Biochemist: The target is the ATP-dependent Clp protease adapter protein ClpS from Candidatus Pelagibacterales.

Target sequence: MNNSFRFETNFNNPILYEVIFLNDQVTTIEFIIRVLKHIFNKEHKHALKLTRKIHEEGYGVVGSYIYEIAGQKELETSLMARDENFPLRVVIKIK

Starting nanobody, numbered sequentially along the chain: QVQLQESGGGLVQAGGSLRLSCAASAAISSFYIMGWYRQAPGKERAAAAAATRGGNTDAADSVKGRFTISRDNAKNTVYLQMNSLKPEDTAVYYCAALRSSRGGYRYWGQGTQVTVSS

Co-folded model of the target and the binder:
């Protein structure tokens, strides 16, 4: 339905943006896993691995997407965090 | 299956206002997130505004201060109030909903055209 039929609209590699979670002392592991599964469609085992990386390294890249999709995921994640009063920071950087 | 039906699109002059509605079928009772996403000609679909089940809302920077999303859970309806419309807001506007019980499954409406003339 929202899928348009794509012709040859772009011959170049699309510019990708990394969505990055920054660790903090308040956001729970359970919340991060839930976001990774629901917003980023990660399988449970992958979500666990990413969550551990974020906590151990202070940040983690949770996905790479075109600008519009990275922005969507950042907006939705930040809303979920606010809903539960978590200070999770989500940043987007060009890959 | 959840069906989402947008309405309220149309032609409006720059500086004008429109209110979009998204009615959800009677098969739903709550969504984790509902939002409005738009696709301008030749561009990818992007988030415009979203609201959580808990009542928090946000909007993309390009429309902040101009677009306001609201939910009416009793009517299973989400609204997008669009003020101070600009020609660059011309797009097909899609309603989407993320269901909490389906592991992040997202339902999409068919879209409603908004055209802003200069």
């Amino acid at each position: 339905m929202n899928n348009s039929f794509r012709f040859e609209t772009n011959f170049n590699n699309p510019i990708l943006y990394e969505v990055i979670f920054l660790n903090d002392q308040v956001t729970t592991i359970e919340f991060i896993i839930r976001v990774l599964k629901h917003i980023f469609n990660k399988e449970h085992k992958h979500a666990l691995k990413l969550t551990r990386k974020i906590h151990e390294e202070g940040y983690g890249v949770v996905g790479s997407y075109i600008y519009e999709i990275a922005g969507q995921k950042e907006l939705e994640t930040s809303l979920m965090a606010r809903d539960e009063n978590f200070p999770l920071r989500v940043v987007i950087k060009i890959k | 299956q959840v069906q989402l039906q947008e309405s309220g699109g149309g032609l409006v002059q720059a500086g004008g206002s429109l209110r979009l509605s998204c009615a959800a079928s009677a098969a739903i009772s709550s969504f984790y997130i509902m939002g409005w996403y738009r696709q301008a000609p030749g561009k990818e679909r992007a988030a415009a505004a979203a609201a959580t089940r808990g009542g928090n809302t946000d909007a993309a920077d390009s429309v902040k201060g101009r677009f306001t999303i609201s939910r009416d859970n009793a009517k299973n309806t989400v609204y997008l109030q669009m003020n101070s419309l600009k020609p660059e807001d011309t797009a097909v506007y899609y309603c989407a909903a993320l269901r909490s019980s389906r592991g992040g499954y997202r339902y999409w409406g068919q879209g409603t055209q908004v055209t802003v003339s200069s």

Structural biologist: All structures and outcomes here are computed rather than measured, so real binding may differ.

Biochemist: The first step is T52V in the binder's CDR2. The threonine packs on target L79 and D83 and hydrogen-bonds to D83. Does the mutation help, hurt or do neither?

Structural biologist: It is predicted to hurt badly, leaving no reliable binding arrangement. Valine has nearly threonine's shape but lacks its hydroxyl, so the bond to D83 probably matters.

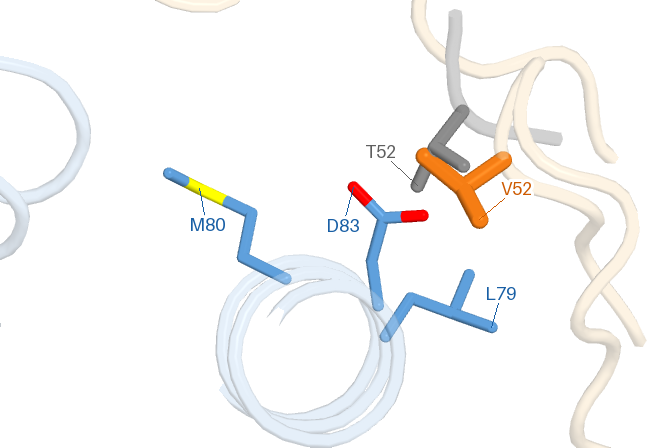
T52V beside target L79, M80 and D83, with the old side chain gray, the new one orange and target residues blue. In every panel, a dashed line is a polar contact in that particular model; some don't hold up in repeat predictions, and the text doesn't count them.

Biochemist: G55Y changes a CDR2 glycine that only grazes target D83. Does it retain less affinity than the running best, our starting design?

Structural biologist: Yes, far less in the prediction, with no convincing pose. Such a faint contact explains little; perhaps the loop needs glycine's flexibility.

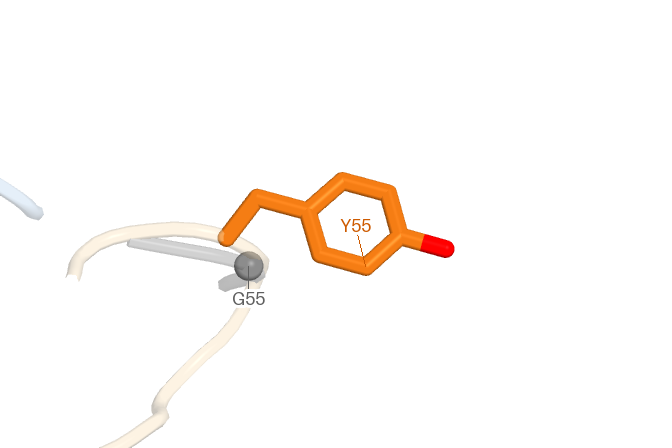
G55Y laid onto the earlier pose, with no target residue near enough to draw.

Biochemist: Next door is G54S, where the glycine's backbone hydrogen-bonds to target D83. Stronger or weaker?

Structural biologist: Neither, it is predicted to be about on par. Serine also bonds to D83, apparently adding little. We keep glycine.

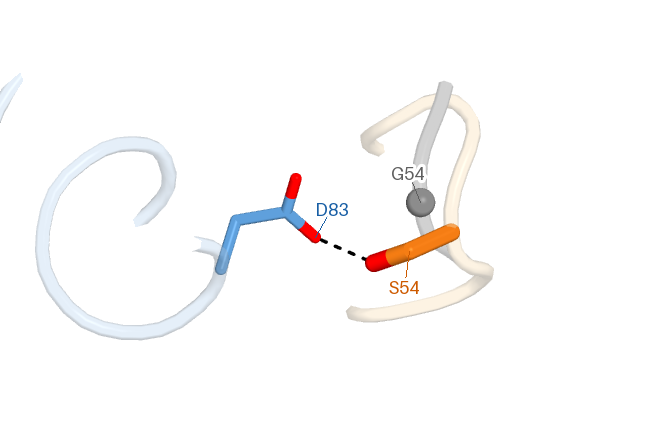
G54S with target D83.

Biochemist: In CDR1, isoleucine packs against target E76 and M80. How do you rate I33N?

Structural biologist: It hurts greatly in the model, which finds no dependable pose. Polar asparagine is probably a poor substitute for a hydrocarbon side chain against methionine.

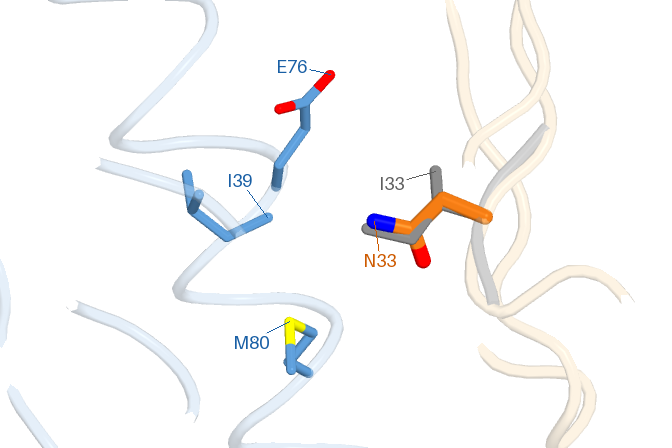
I33N laid onto the earlier pose, with target I39, E76 and M80.

Biochemist: Y32E, also in CDR1, replaces a tyrosine that hydrogen-bonds to target R34 and rests on H38 and M80. Is affinity lower?

Structural biologist: No, predicted affinity rises, and Y32E enters the running best. The glutamate only brushes R34, while binder S100 now packs on target H38. Attraction to the positive arginine may contribute, though the contacts alone don't settle it.

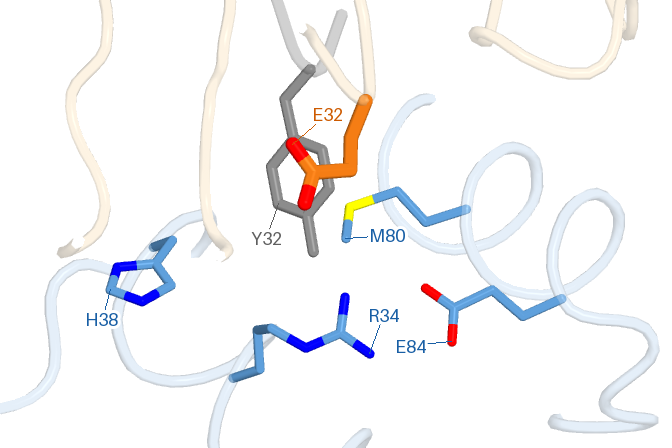
Y32E with target R34, H38, M80 and E84.

Biochemist: L98F changes a CDR3 leucine lying lightly against target H38, I39 and M80. Is that a stronger or weaker binder?

Structural biologist: Weaker, by prediction, so leucine stays. Phenylalanine packs on all three, and binder E32 forms a salt bridge with target R34. More contact needn't mean a better fit; the ring may be too bulky.

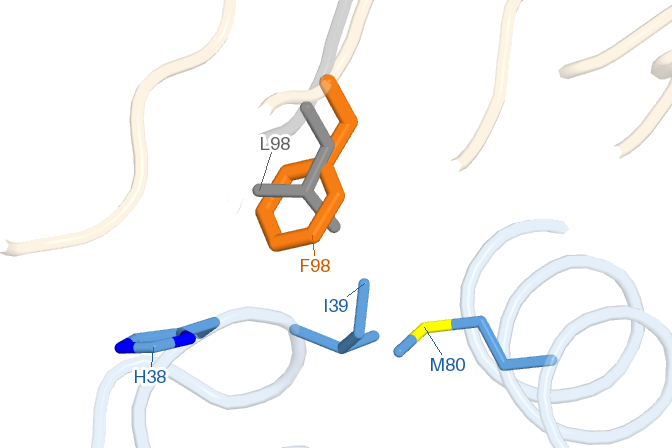
L98F with target H38, I39 and M80.

Biochemist: S100G removes the CDR3 side chain that packs on target H38. Helpful, harmful or neutral?

Structural biologist: Neutral in the prediction. Glycine bonds to H38 through its backbone, and binder E32 pairs with target R34, perhaps making up for the lost packing. Serine remains.

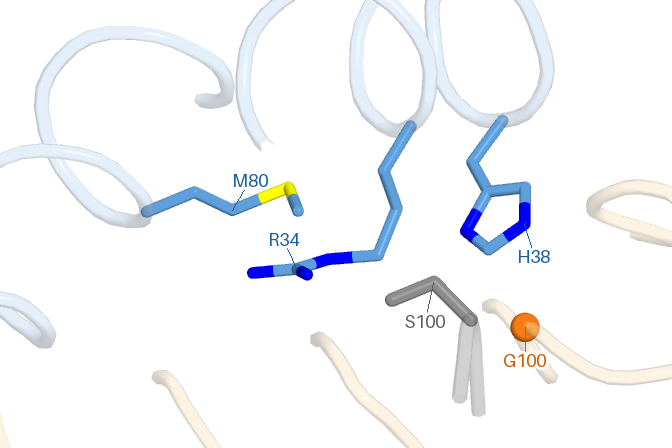
S100G with target R34, H38 and M80.

Biochemist: I33T returns to the isoleucine on target E76 and M80. Does this variant hold less affinity?

Structural biologist: Yes, much less is expected, and no trustworthy pose emerges. Threonine keeps the branching but, like asparagine, is polar. Both results suggest a need for substantial hydrophobic surface.

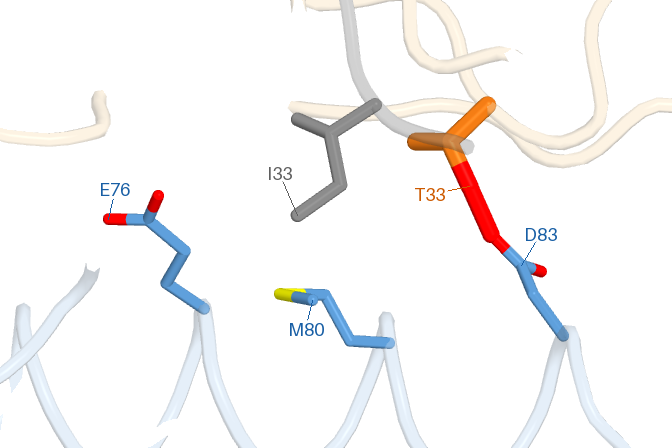
I33T with target E76, M80 and D83.

Biochemist: L98A shortens the leucine that skims target H38, I39 and M80. Stronger or weaker than the running best?

Structural biologist: Far weaker in the model, without a settled pose. Since phenylalanine also loses ground, leucine seems suitably sized, perhaps filling space or supporting CDR3 despite its light contacts.

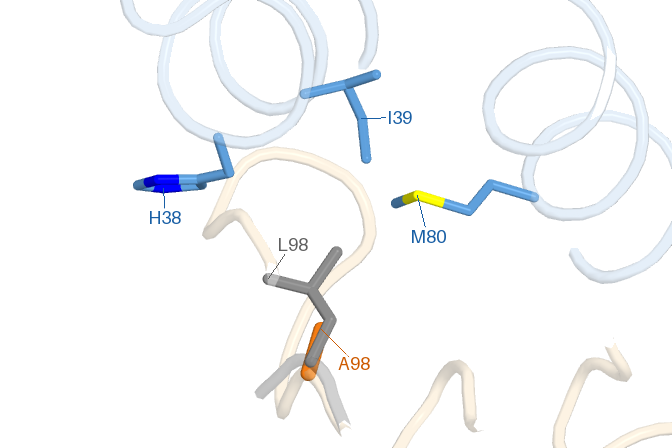
L98A laid onto the earlier pose, with target H38, I39 and M80.

Biochemist: The arginine at CDR3 position 106 forms a salt bridge with target E76. What is your rating of R106N?

Structural biologist: Very harmful, according to the prediction, with no credible complex. Short, neutral asparagine presumably cannot replace that charge pairing.

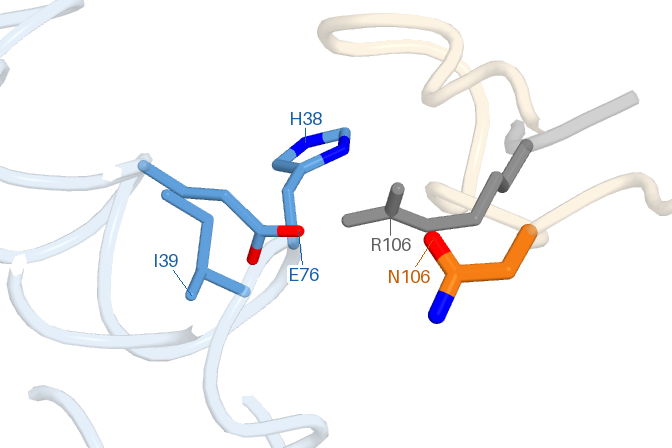
R106N with target H38, I39 and E76.

Biochemist: G54A adds a methyl where the binder's backbone bonds to target D83. Does it give up affinity?

Structural biologist: No, computed affinity is about the same. The backbone bond survives, which likely explains why both alanine and serine are tolerated. The running best keeps glycine.

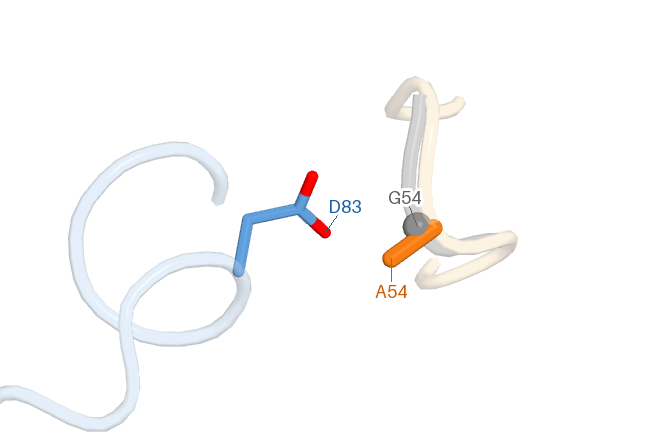
G54A with target D83.

Biochemist: A59F enlarges a CDR2 alanine at the fringe of target L75. Does binding strengthen or weaken?

Structural biologist: It is predicted to weaken sharply. The ring gains no real packing on L75, the pose shifts, and binder N56 loses its hydrogen bond to target D83. The bulk probably disturbs how CDR2 sits.

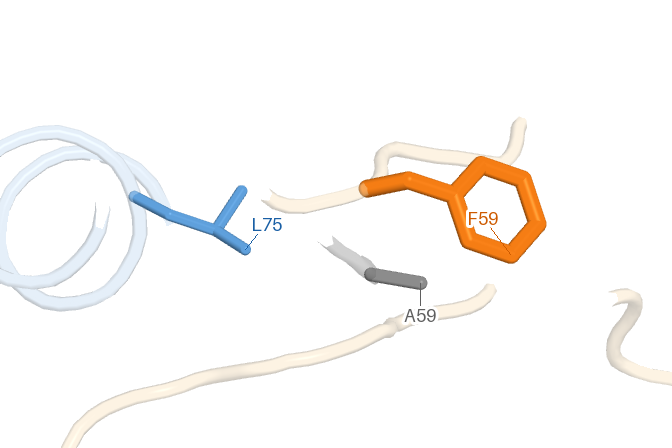
A59F with target L75.

Biochemist: R102D reverses a CDR3 charge that has no consistent contact with the target. Help, harm or no effect?

Structural biologist: It is predicted to help, and joins Y32E in the running best. Aspartate makes no lasting contact either, but binder S100 switches from packing on target H38 to hydrogen-bonding with it. The benefit may be indirect, through loop shape or longer-range electrostatics.

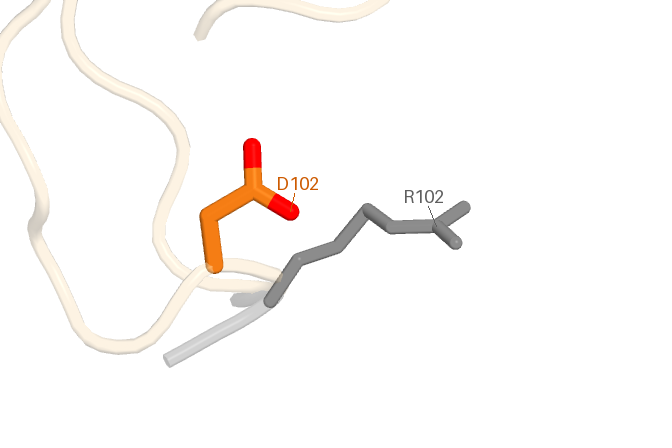
R102D with the old binder laid onto the new pose and no target residue near enough to draw.

Biochemist: R106P puts proline in place of the arginine paired with target E76. Is less affinity retained?

Structural biologist: Yes, far less in the model, which cannot place the binder with confidence. As with asparagine, the positive charge is gone, and proline may also distort the backbone.

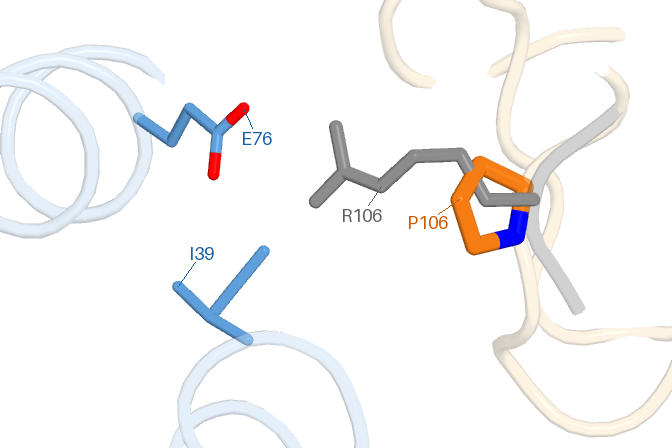
R106P laid onto the earlier pose, with target I39 and E76.

Biochemist: T52S trims the threonine that packs on target L79 and D83 and bonds to D83. Stronger or weaker?

Structural biologist: Stronger, by prediction, so it is carried forward. Serine keeps the hydrogen bond and the L79 contact but stops packing on D83, while binder E32 gains a salt bridge with target R34. Taken with valine, this suggests the hydroxyl is what counts and the methyl may crowd the site.

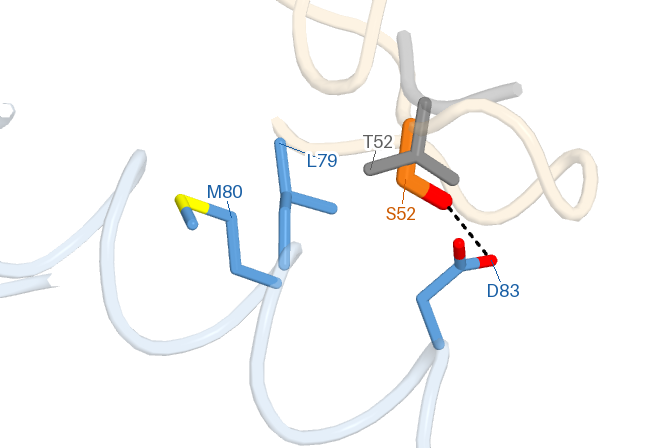
T52S with target L79, M80 and D83.

Biochemist: G103V alters a CDR3 glycine just within reach of target H38. How does it rate?

Structural biologist: About neutral in the model, so glycine stays. Valine has no stable target contact. Binder S100 trades its H38 bond for packing on target R34 and H38, and binder Y105 meets H38, while binder I33 loses target L79. Those changes may cancel.

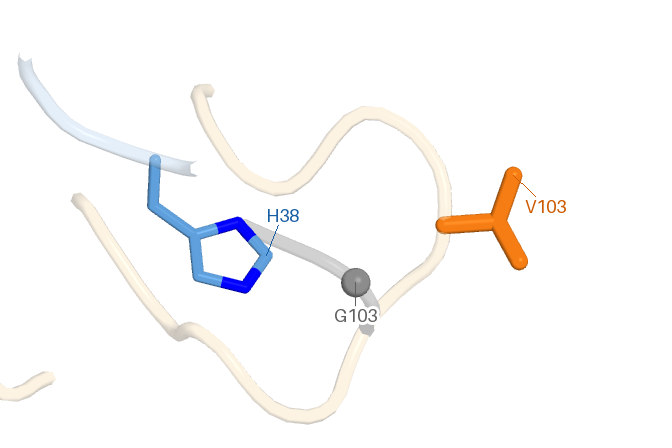
G103V with target H38.

Biochemist: R106H offers histidine instead of the arginine bridging to target E76. Does affinity fall?

Structural biologist: Yes, predicted affinity falls steeply. Histidine hydrogen-bonds to E76, but it is shorter and mostly uncharged. Binder E44 and S100 gain packing on target E68 and H38, respectively. However, binder E32 loses its bridge to target R34, Y37 its packing on target E76, and A47 its backbone bond to target Q72. All three replacements point to a need for arginine's reach and charge.

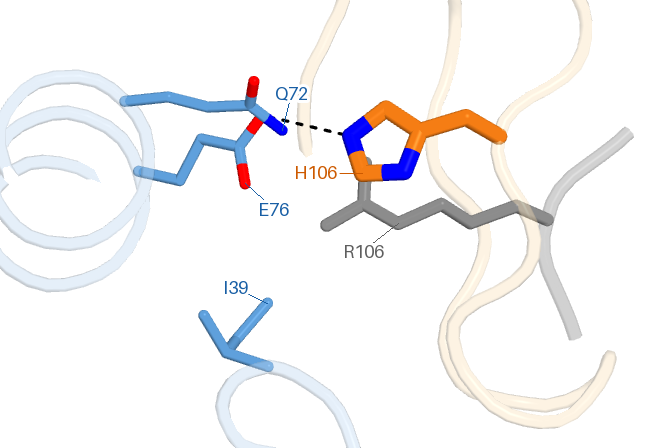
R106H with target I39, Q72 and E76.

Biochemist: G104D changes another CDR3 glycine that grazes target H38. Is it stronger or weaker than the running best?

Structural biologist: Neither, the prediction puts them about level, and it isn't kept. Aspartate still only grazes H38. Binder G103 gains a backbone bond to H38, while binder S100 swaps its own bond for packing on target R34 and H38. This edge seems to accept several arrangements.

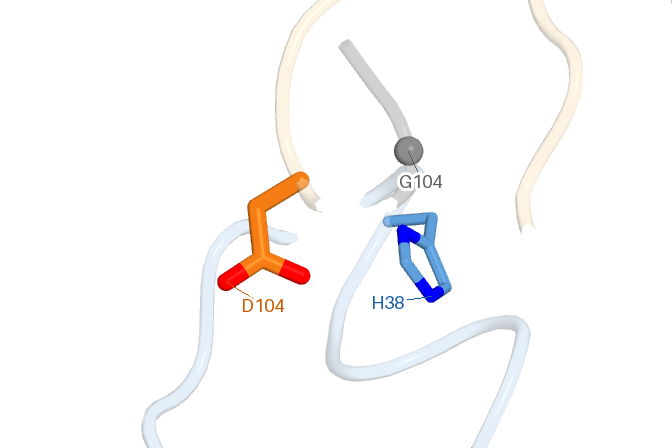
G104D with target H38.

Biochemist: Which design is best overall?

Structural biologist: Y32E/T52S/R102D, which is predicted to bind far better than the starting nanobody and has a confidently modelled interface.

Final sequence: QVQLQESGGGLVQAGGSLRLSCAASAAISSFEIMGWYRQAPGKERAAAAAASRGGNTDAADSVKGRFTISRDNAKNTVYLQMNSLKPEDTAVYYCAALRSSDGGYRYWGQGTQVTVSS

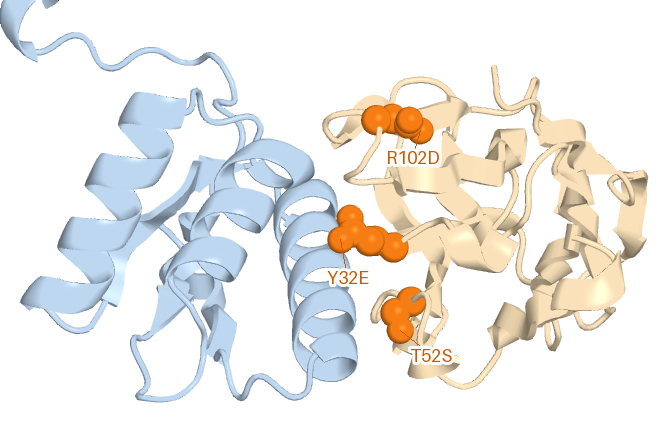
The whole final complex, with the target pale blue, the binder pale orange and side chains that differ from the start as orange spheres.

Biochemist: What does this target want from a binder?

Structural biologist: The predictions favor a hydrophobic patch flanked by specific polar partners on a mostly helical surface. Binder I33 covers target E76, L79 and M80, with medium-sized L98 nearby. Target E76 calls for arginine at binder position 106. Target D83 suits a small hydroxyl at 52, with serine preferred, plus a backbone bond from 54, where glycine, alanine and serine all serve.

Glutamate is favored over tyrosine at binder position 32, pairing with target R34 although it lies near the like-charged target E84. Aspartate is favored over arginine at 102, without direct contact. Binder positions 100, 103 and 104, around target H38, tolerate the substitutions tried.

Other modelled contacts go untested by mutation. Binder N56 meets target R82, and D58 lies on target L75 and L79. In the framework, Y37 and A47 engage target Q72, Y37 also bonds to target E76, and E44, A46 and D61 reach target I66, E68 and Y67, respectively.

The predictions argue against polar residues at binder position 33, losing the hydroxyl at 52 or the arginine at 106, resizing L98 in either direction, and placing aromatic rings at 55 or 59.